The surface that this binder covers is built around the target's β-strands, which offer backbone hydrogen bonds and hydrophobic side chains, with loops and helices on either side. The target is a DUF1697 domain-containing protein from Pontivivens insulae, and the binder is a 64-residue minibinder.

Target sequence: MAALKRAAIACDLTDVETYLATGNLLFQSDLKSDDVKSRLAQELEQVMGDSPALFIRTHADLTNLAAANPFSDLPGNKVMALLLDDPVEPGAIRHQTIERVEPGPGALFIGYPEGMGRSRMIVEAQARGTARNLNTISKLVEKSAA

Starting binder sequence: MSAIERRLRRLAGEHFEVYVVNISPYQYALAKGKSPARAERLRRLAERADAEGVEEFPEDEFFQ

A model of the two together, with the target as the first chain:
Amino acid sequence: MAALKRAAIACDLTDVETYLATGNLLFQSDLKSDDVKSRLAQELEQVMGDSPALFIRTHADLTNLAAANPFSDLPGNKVMALLLDDPVEPGAIRHQTIERVEPGPGALFIGYPEGMGRSRMIVEAQARGTARNLNTISKLVEKSAA
Amino acid sequence: MSAIERRLRRLAGEHFEVYVVNISPYQYALAKGKSPARAERLRRLAERADAEGVEEFPEDEFFQ
């Protein structure tokens, strides 16, 4: 988190804010998404020697994602949006029982009817993405609104 | 920049984006030299912490 925030400041991004311990970084920029991503990745590589995958979304992206949640029958903290770059596909799924998986715009939705702690399901795509629950997504929509 | 200031800039015709950036806990752990097994444990921990709304991590298992 500190490294990601320092990289954002080094890129002269404005209104840098973090949300929750799980690493949600918000900022304003008039740069395009690809340019922001390249600059942040470059700064992280200098600090760490390697750059982990970065997942960048706009307010409009997150609004669209939240609206697309196919598991409205579940509480928001039992639905995870696994953010992915293309392809938005689960890959191999192991140990699925009652869990539900559906593609969405820029993410997979994963529903855990009994919560994540009881689930043994493994979705191959989890290693190449990052997941946030729908309550977090909704809060990020609120925080990123202009 | 406050929400009010953002509104004023848009009323003036300015174009900017508010971005949200996330990183993969799994790939971050691998970049820090953790084993795949430990990276998987950190991924599960991060996702549970997210689902519970944790505002502060007492361990630096994730981003420190």

All structures here are modelled, and every verdict on binding is a prediction drawn from them, not a measurement. Each mutant is made from, and compared with, the incumbent, the best design so far. Residues belong to the binder unless marked as the target's.

## Mutant 1

Alanine stands in place of Glu17, methionine in place of Ile23 and tyrosine in place of Glu55. On the binder's strand, Glu17 pairs its backbone with target Ser29, and Ile23 rests against target Pro52 and Leu54. Loop residue Glu55 grazes target Leu20 and Ala21.

The resulting binder is predicted to bind more loosely than the incumbent. It has no reliable modelled placement, so contacts cannot explain the loss.

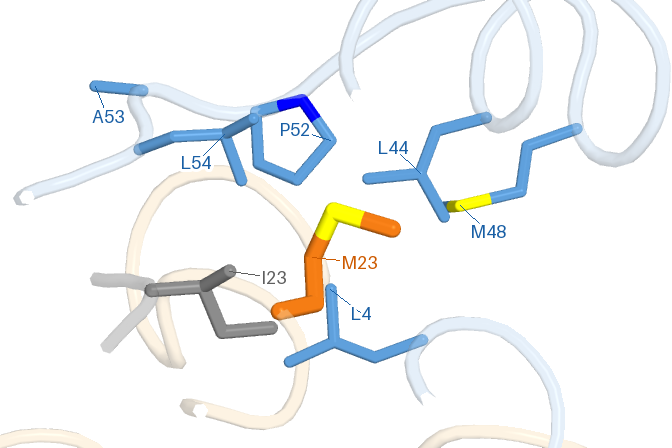
Methionine in place of Ile23, overlaid on the earlier pose, with the old side chain gray, the new one orange and target residues, including Leu4, Pro52 and Leu54, blue. Only one of the repeated predictions is pictured each time, with dashes for its possible hydrogen bonds; only those that persist from model to model count as bonds in the text.

## Mutant 2

Phenylalanine goes in place of both Ile23, beside target Pro52 and Leu54, and Tyr26, which meets target Ala127 from the second helix.

For this variant, the predicted strength of binding shrinks. Its position on the target is uncertain. A ring may be too bulky at position 23, though the lost hydroxyl at 26 could also matter.

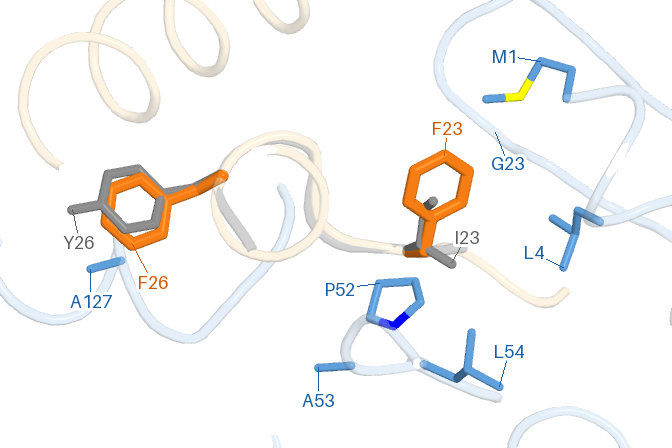
Phenylalanines in place of Ile23 and Tyr26, with target Pro52, Leu54 and Ala127.

## Mutant 3

This mutant has methionine in place of Arg7, glutamate in place of Ala31 and isoleucine in place of Phe63. Ala31, in the second helix, lies against target Asp50, while the others scarcely reach the target.

There is reason to expect that these replacements weaken binding. No dependable complex emerges, but repulsion between Glu31 and target Asp50 is a plausible cause.

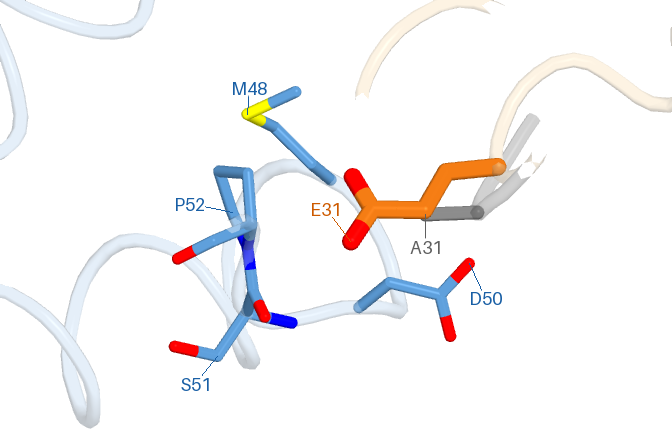
Glutamate in place of Ala31, with target Met48, Asp50, Ser51 and Pro52.

## Mutant 4

Threonine goes in place of Ser2, serine in place of Arg7 and tyrosine in place of Glu17. Ser2 has no lasting contact, Arg7 brushes target Ala146, and Glu17 pairs with target Ser29.

The result is computed to be a looser binder than the incumbent. It cannot be placed with confidence, and the cause remains open.

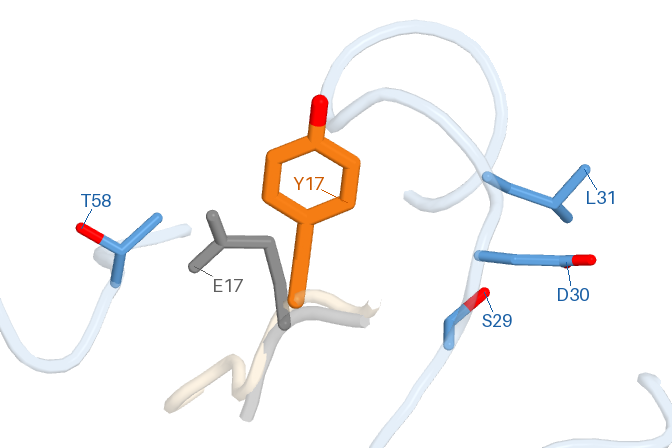
Tyrosine in place of Glu17, with target Ser29, Asp30 and Thr58.

## Mutant 5

Serine stands in place of Val18, leucine in place of Ala51 and tyrosine in place of Phe63. Strand residue Val18 pairs with target His59 and touches target Ser144. Ala51, in the third helix, just reaches target Asn77 and Asn133, and Phe63 is peripheral.

Here the predicted strength of binding grows, and the mutant becomes the incumbent. Ser18 keeps the pairing and adds hydrogen bonds to target Gln28 and the backbone of target Ser144. Leu51 settles against target Asn77, Met116 and Asn133, while Tyr63 finds no steady partner. The hydroxyl and the added packing probably outweigh contacts lost near the binder's amino terminus, though their shares cannot be separated.

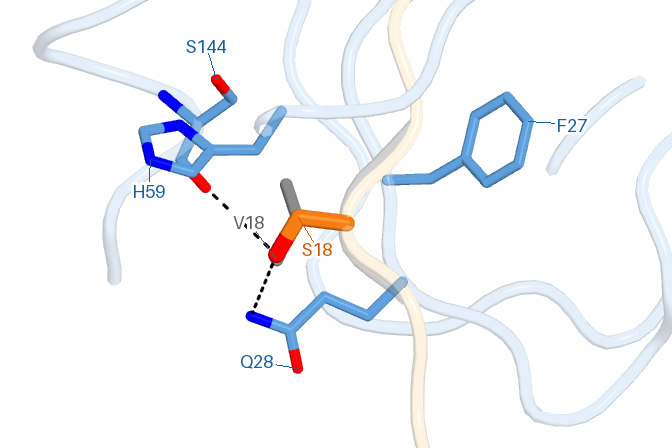
Serine in place of Val18, with target Gln28, His59 and Ser144.

## Mutant 6

Proline goes in place of Asn22, and tyrosine in place of the lightly engaged Glu55. Strand residue Asn22 hydrogen-bonds to target Asn24, pairs with target Phe55 and touches target Leu83.

Binding is expected to be neither stronger nor weaker, so the incumbent stays. Proline, which lacks an amide hydrogen, keeps the packing but loses the hydrogen bonds. Tyr55 now leans on target Tyr19 and Leu20, which may compensate.

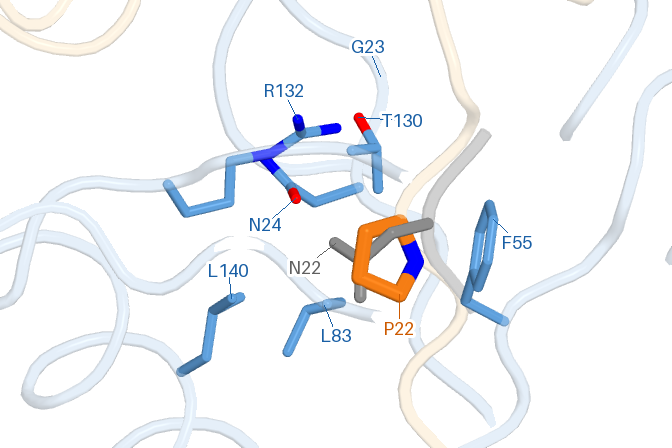
Proline in place of Asn22, with target Asn24, Phe55 and Leu83.

## Mutant 7

This mutant has glycine in place of Glu17 and tyrosine in place of Phe57. In the incumbent, Glu17 touches target Thr58 besides pairing with target Ser29, and loop residue Phe57 rests on target Ala21.

The resulting binder is predicted to hold the target more loosely. Gly17 keeps the pairing but loses target Thr58, while Tyr57 retains its partner. Lost packing and glycine's flexibility may both unsettle the strand.

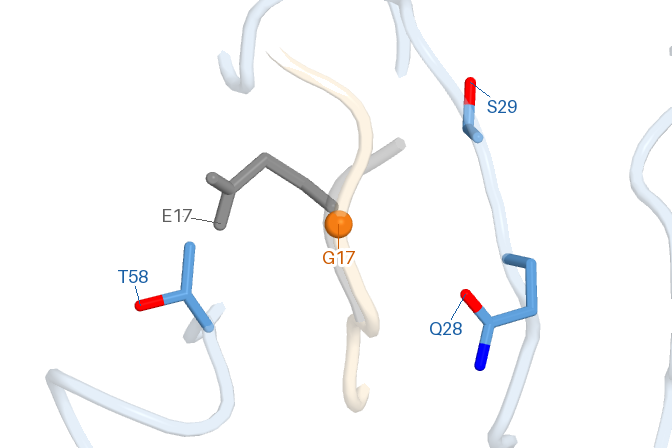
Glycine in place of Glu17, with target Gln28, Ser29 and Thr58.

## Mutant 8

Tyrosine stands in place of Asn22, the partner of target Asn24 and Phe55, and leucine in place of Ala46, which skims target Thr22 from the third helix.

For this pair, the computed strength of binding shrinks. No trustworthy pose is found. Both side chains are larger, so crowding at either site is possible.

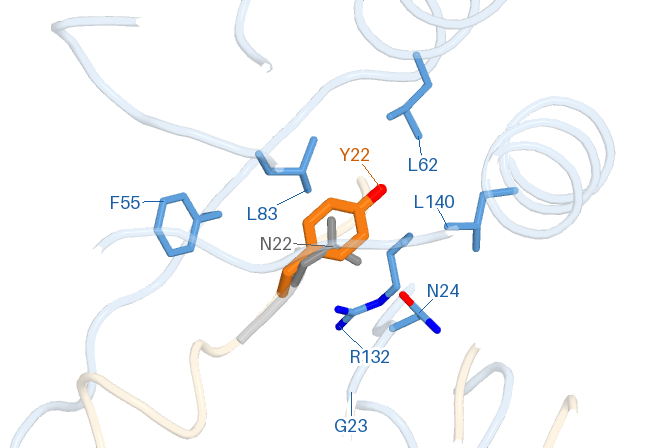
Tyrosine in place of Asn22, with target Asn24, Phe55, Leu83 and Arg132.

## Mutant 9

Methionine goes in place of Lys32 and serine in place of Glu47. Lys32 grazes target Met48 from the second helix, and Glu47, in the third, lies against target Met80 and Met116.

There is reason to expect about the same binding, and the incumbent remains. Met32 packs against target Met48, whereas Ser47 hardly reaches target Met116. The gain may offset the loss, or neither may matter much.

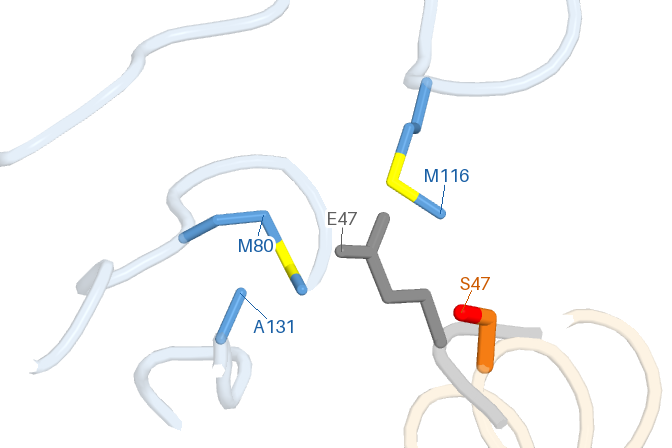
Serine in place of Glu47, with target Met80, Met116 and Ala131.

## Mutant 10

Arginine stands in place of Asn22, which bonds to target Asn24 and Phe55, and aspartate in place of Glu55, at the edge of target Leu20 and Ala21.

The outcome is a looser predicted binder than the incumbent, with no reliable placement. Arginine may be too long for this site, and it would bring positive charge near target Arg132.

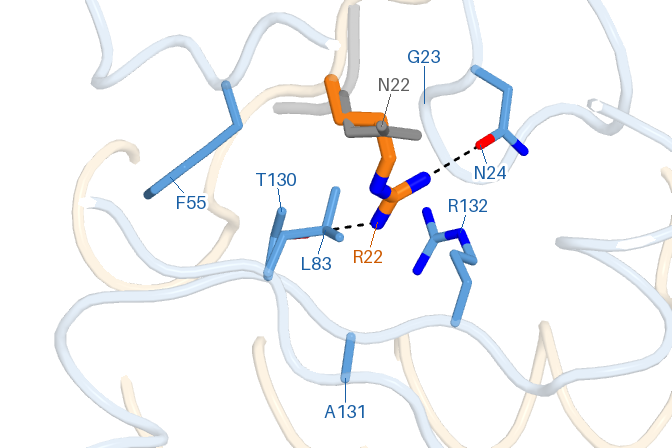
Arginine in place of Asn22, with target Asn24, Phe55 and Arg132.

## Mutant 11

Serine goes in place of Asn22 and alanine in place of Glu47. Asn22 engages target Asn24, Phe55 and Leu83, and Glu47 meets target Met80 and Met116.

For this variant, the modelled strength of binding grows, and both replacements are carried forward. Ser22 preserves the hydrogen bonds but gives up target Leu83. Ala47 still touches target Met116, and Leu51 gains target Met80. Plausibly, serine satisfies a cramped polar site with less bulk, while alanine removes a charge from beside the methionines.

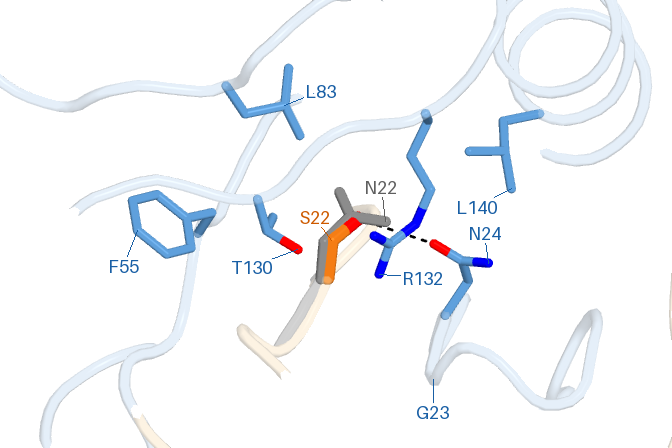
Serine in place of Asn22, with target Asn24, Phe55 and Leu83.

## Mutant 12

This mutant has methionine in place of Phe16 and leucine in place of Ala49. Phe16, just before the strand, touches target Ser29, and Ala49 brushes target Thr22 from the third helix.

These replacements are expected to strengthen binding, and the mutant becomes the incumbent. Met16 lies along target Gln28, Ser29 and Asp30, while Leu49 remains marginal and some contacts with target Ala21 lapse. Flexible methionine may follow this surface better than a ring, though leucine could also contribute.

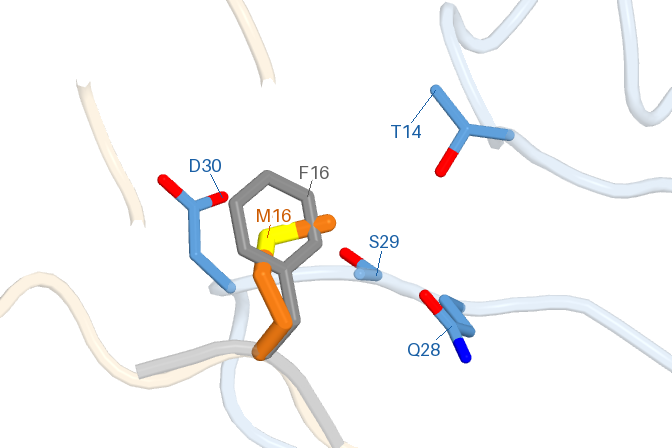
Methionine in place of Phe16, with target Gln28, Ser29 and Asp30.

## Mutant 13

Glutamine stands in place of Ala46 and methionine in place of Phe57. In the incumbent these only graze target Thr22 and Ala21, respectively.

The predicted strength of binding shrinks sharply. Yet Gln46 hydrogen-bonds to target Arg132 and the backbone of target Thr22, and Met57 rests on target Ala21. The contacts do not explain the loss.

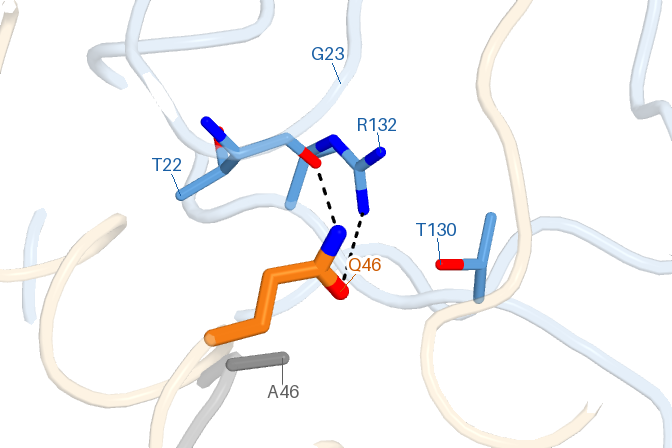
Glutamine in place of Ala46, with target Thr22 and Arg132.

## Mutant 14

Proline goes in place of Ile23 and leucine in place of Phe62. Ile23, at the strand's end, touches target Leu4, Thr22, Gly23 and Pro52, and its backbone bonds to target Gly23, Thr130 and Arg132. Phe62, in the tail, skims target Ala21.

There is reason to expect stronger binding, and both replacements are kept. Pro23 retains most of the packing and the bond to target Thr130. Leu62 meets target Thr22, and Tyr28, Glu59 and Tyr63 gain hydrogen bonds to the target's backbone, although other bonds are lost. Proline may stiffen the strand's end while leucine lets the tail settle.

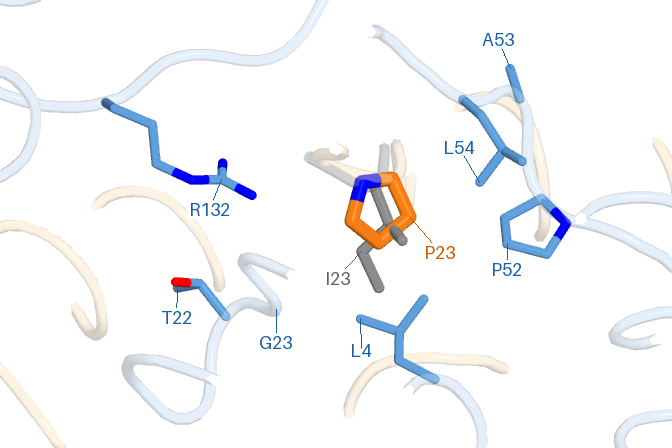
Proline in place of Ile23, with target Leu4, Gly23 and Pro52.

## Mutant 15

Methionine stands in place of Gln27 and threonine in place of the binder's Asp50. Gln27, in the second helix, touches target Ala53 and bonds to the backbone of target Arg128. Asp50, in the third, lies against target Arg132 and hydrogen-bonds to target Asn133 and Thr136.

The resulting binder is predicted to be far looser than the incumbent, and it has no dependable pose. Disrupted polar contacts are a likely cause, since methionine lacks the amide and threonine the carboxylate.

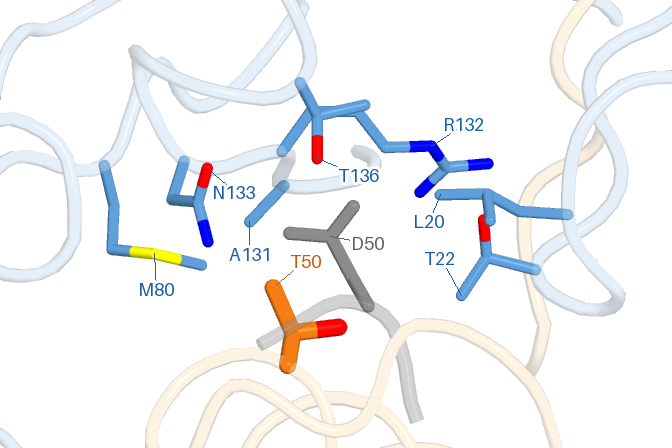
Threonine in place of binder Asp50, with target Arg132, Asn133 and Thr136.

## Mutant 16

Leucine goes in place of the binder's Met1, which scarcely reaches the target, and asparagine in place of Tyr19. This strand tyrosine nestles among target Phe27, Ser29, Ser33, Val36, Ile56 and Thr58, and bonds to the backbone of target Leu31 and Ser33.

For this variant, the computed strength of binding falls steeply. Asn19 still pairs with target Phe27 but loses target Ser29, Leu31, Ser33 and Val36, while Leu1 has no steady contact. Losing the ring and its hydroxyl is the likelier cause.

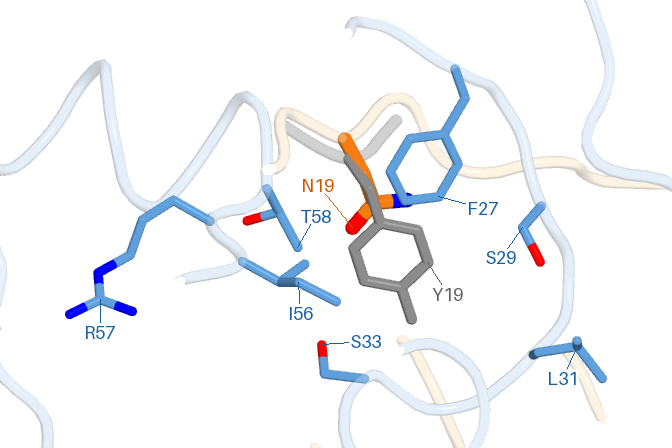
Asparagine in place of Tyr19, with target Phe27, Leu31, Ser33 and Ile56.

## The resulting design

The best design is mutant 14, which also inherits the replacements of mutants 5, 11 and 12. It is predicted to bind far better than the starting binder, and its interface is modelled with confidence.

Final binder sequence: MSAIERRLRRLAGEHMESYVVSPSPYQYALAKGKSPARAERLRRLAARLDLEGVEEFPEDELYQ

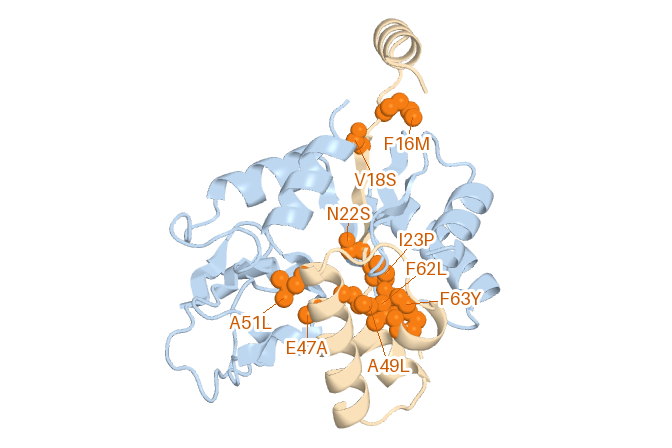
The final complex, with the target pale blue, the binder pale orange and side chains that differ from the start as orange spheres.

Because the replacements come in groups, preferences at single positions are inferences. The predictions favor a strand that pairs with the target's backbone from Glu17 to Ser22, with tyrosine at 19 and valines at 20 and 21 supplying hydrophobic packing. Small hydrogen-bonding side chains suit 18 and 22, compact proline suits 23, and flexible methionine suits 16. In the helices, the predictions favor keeping polar Gln27 and Asp50, with a small uncharged residue at 47 and leucine at 51 against the target's methionines. In the tail, Leu62 and Tyr63 engage target Thr22.

The predictions argue against large side chains at 22 and 46, methionine or phenylalanine at 23, and an acid at 31 facing target Asp50. They also counsel caution in replacing Glu17 or Phe57, and above all in giving up the contacts of Tyr19, Gln27 and the binder's Asp50.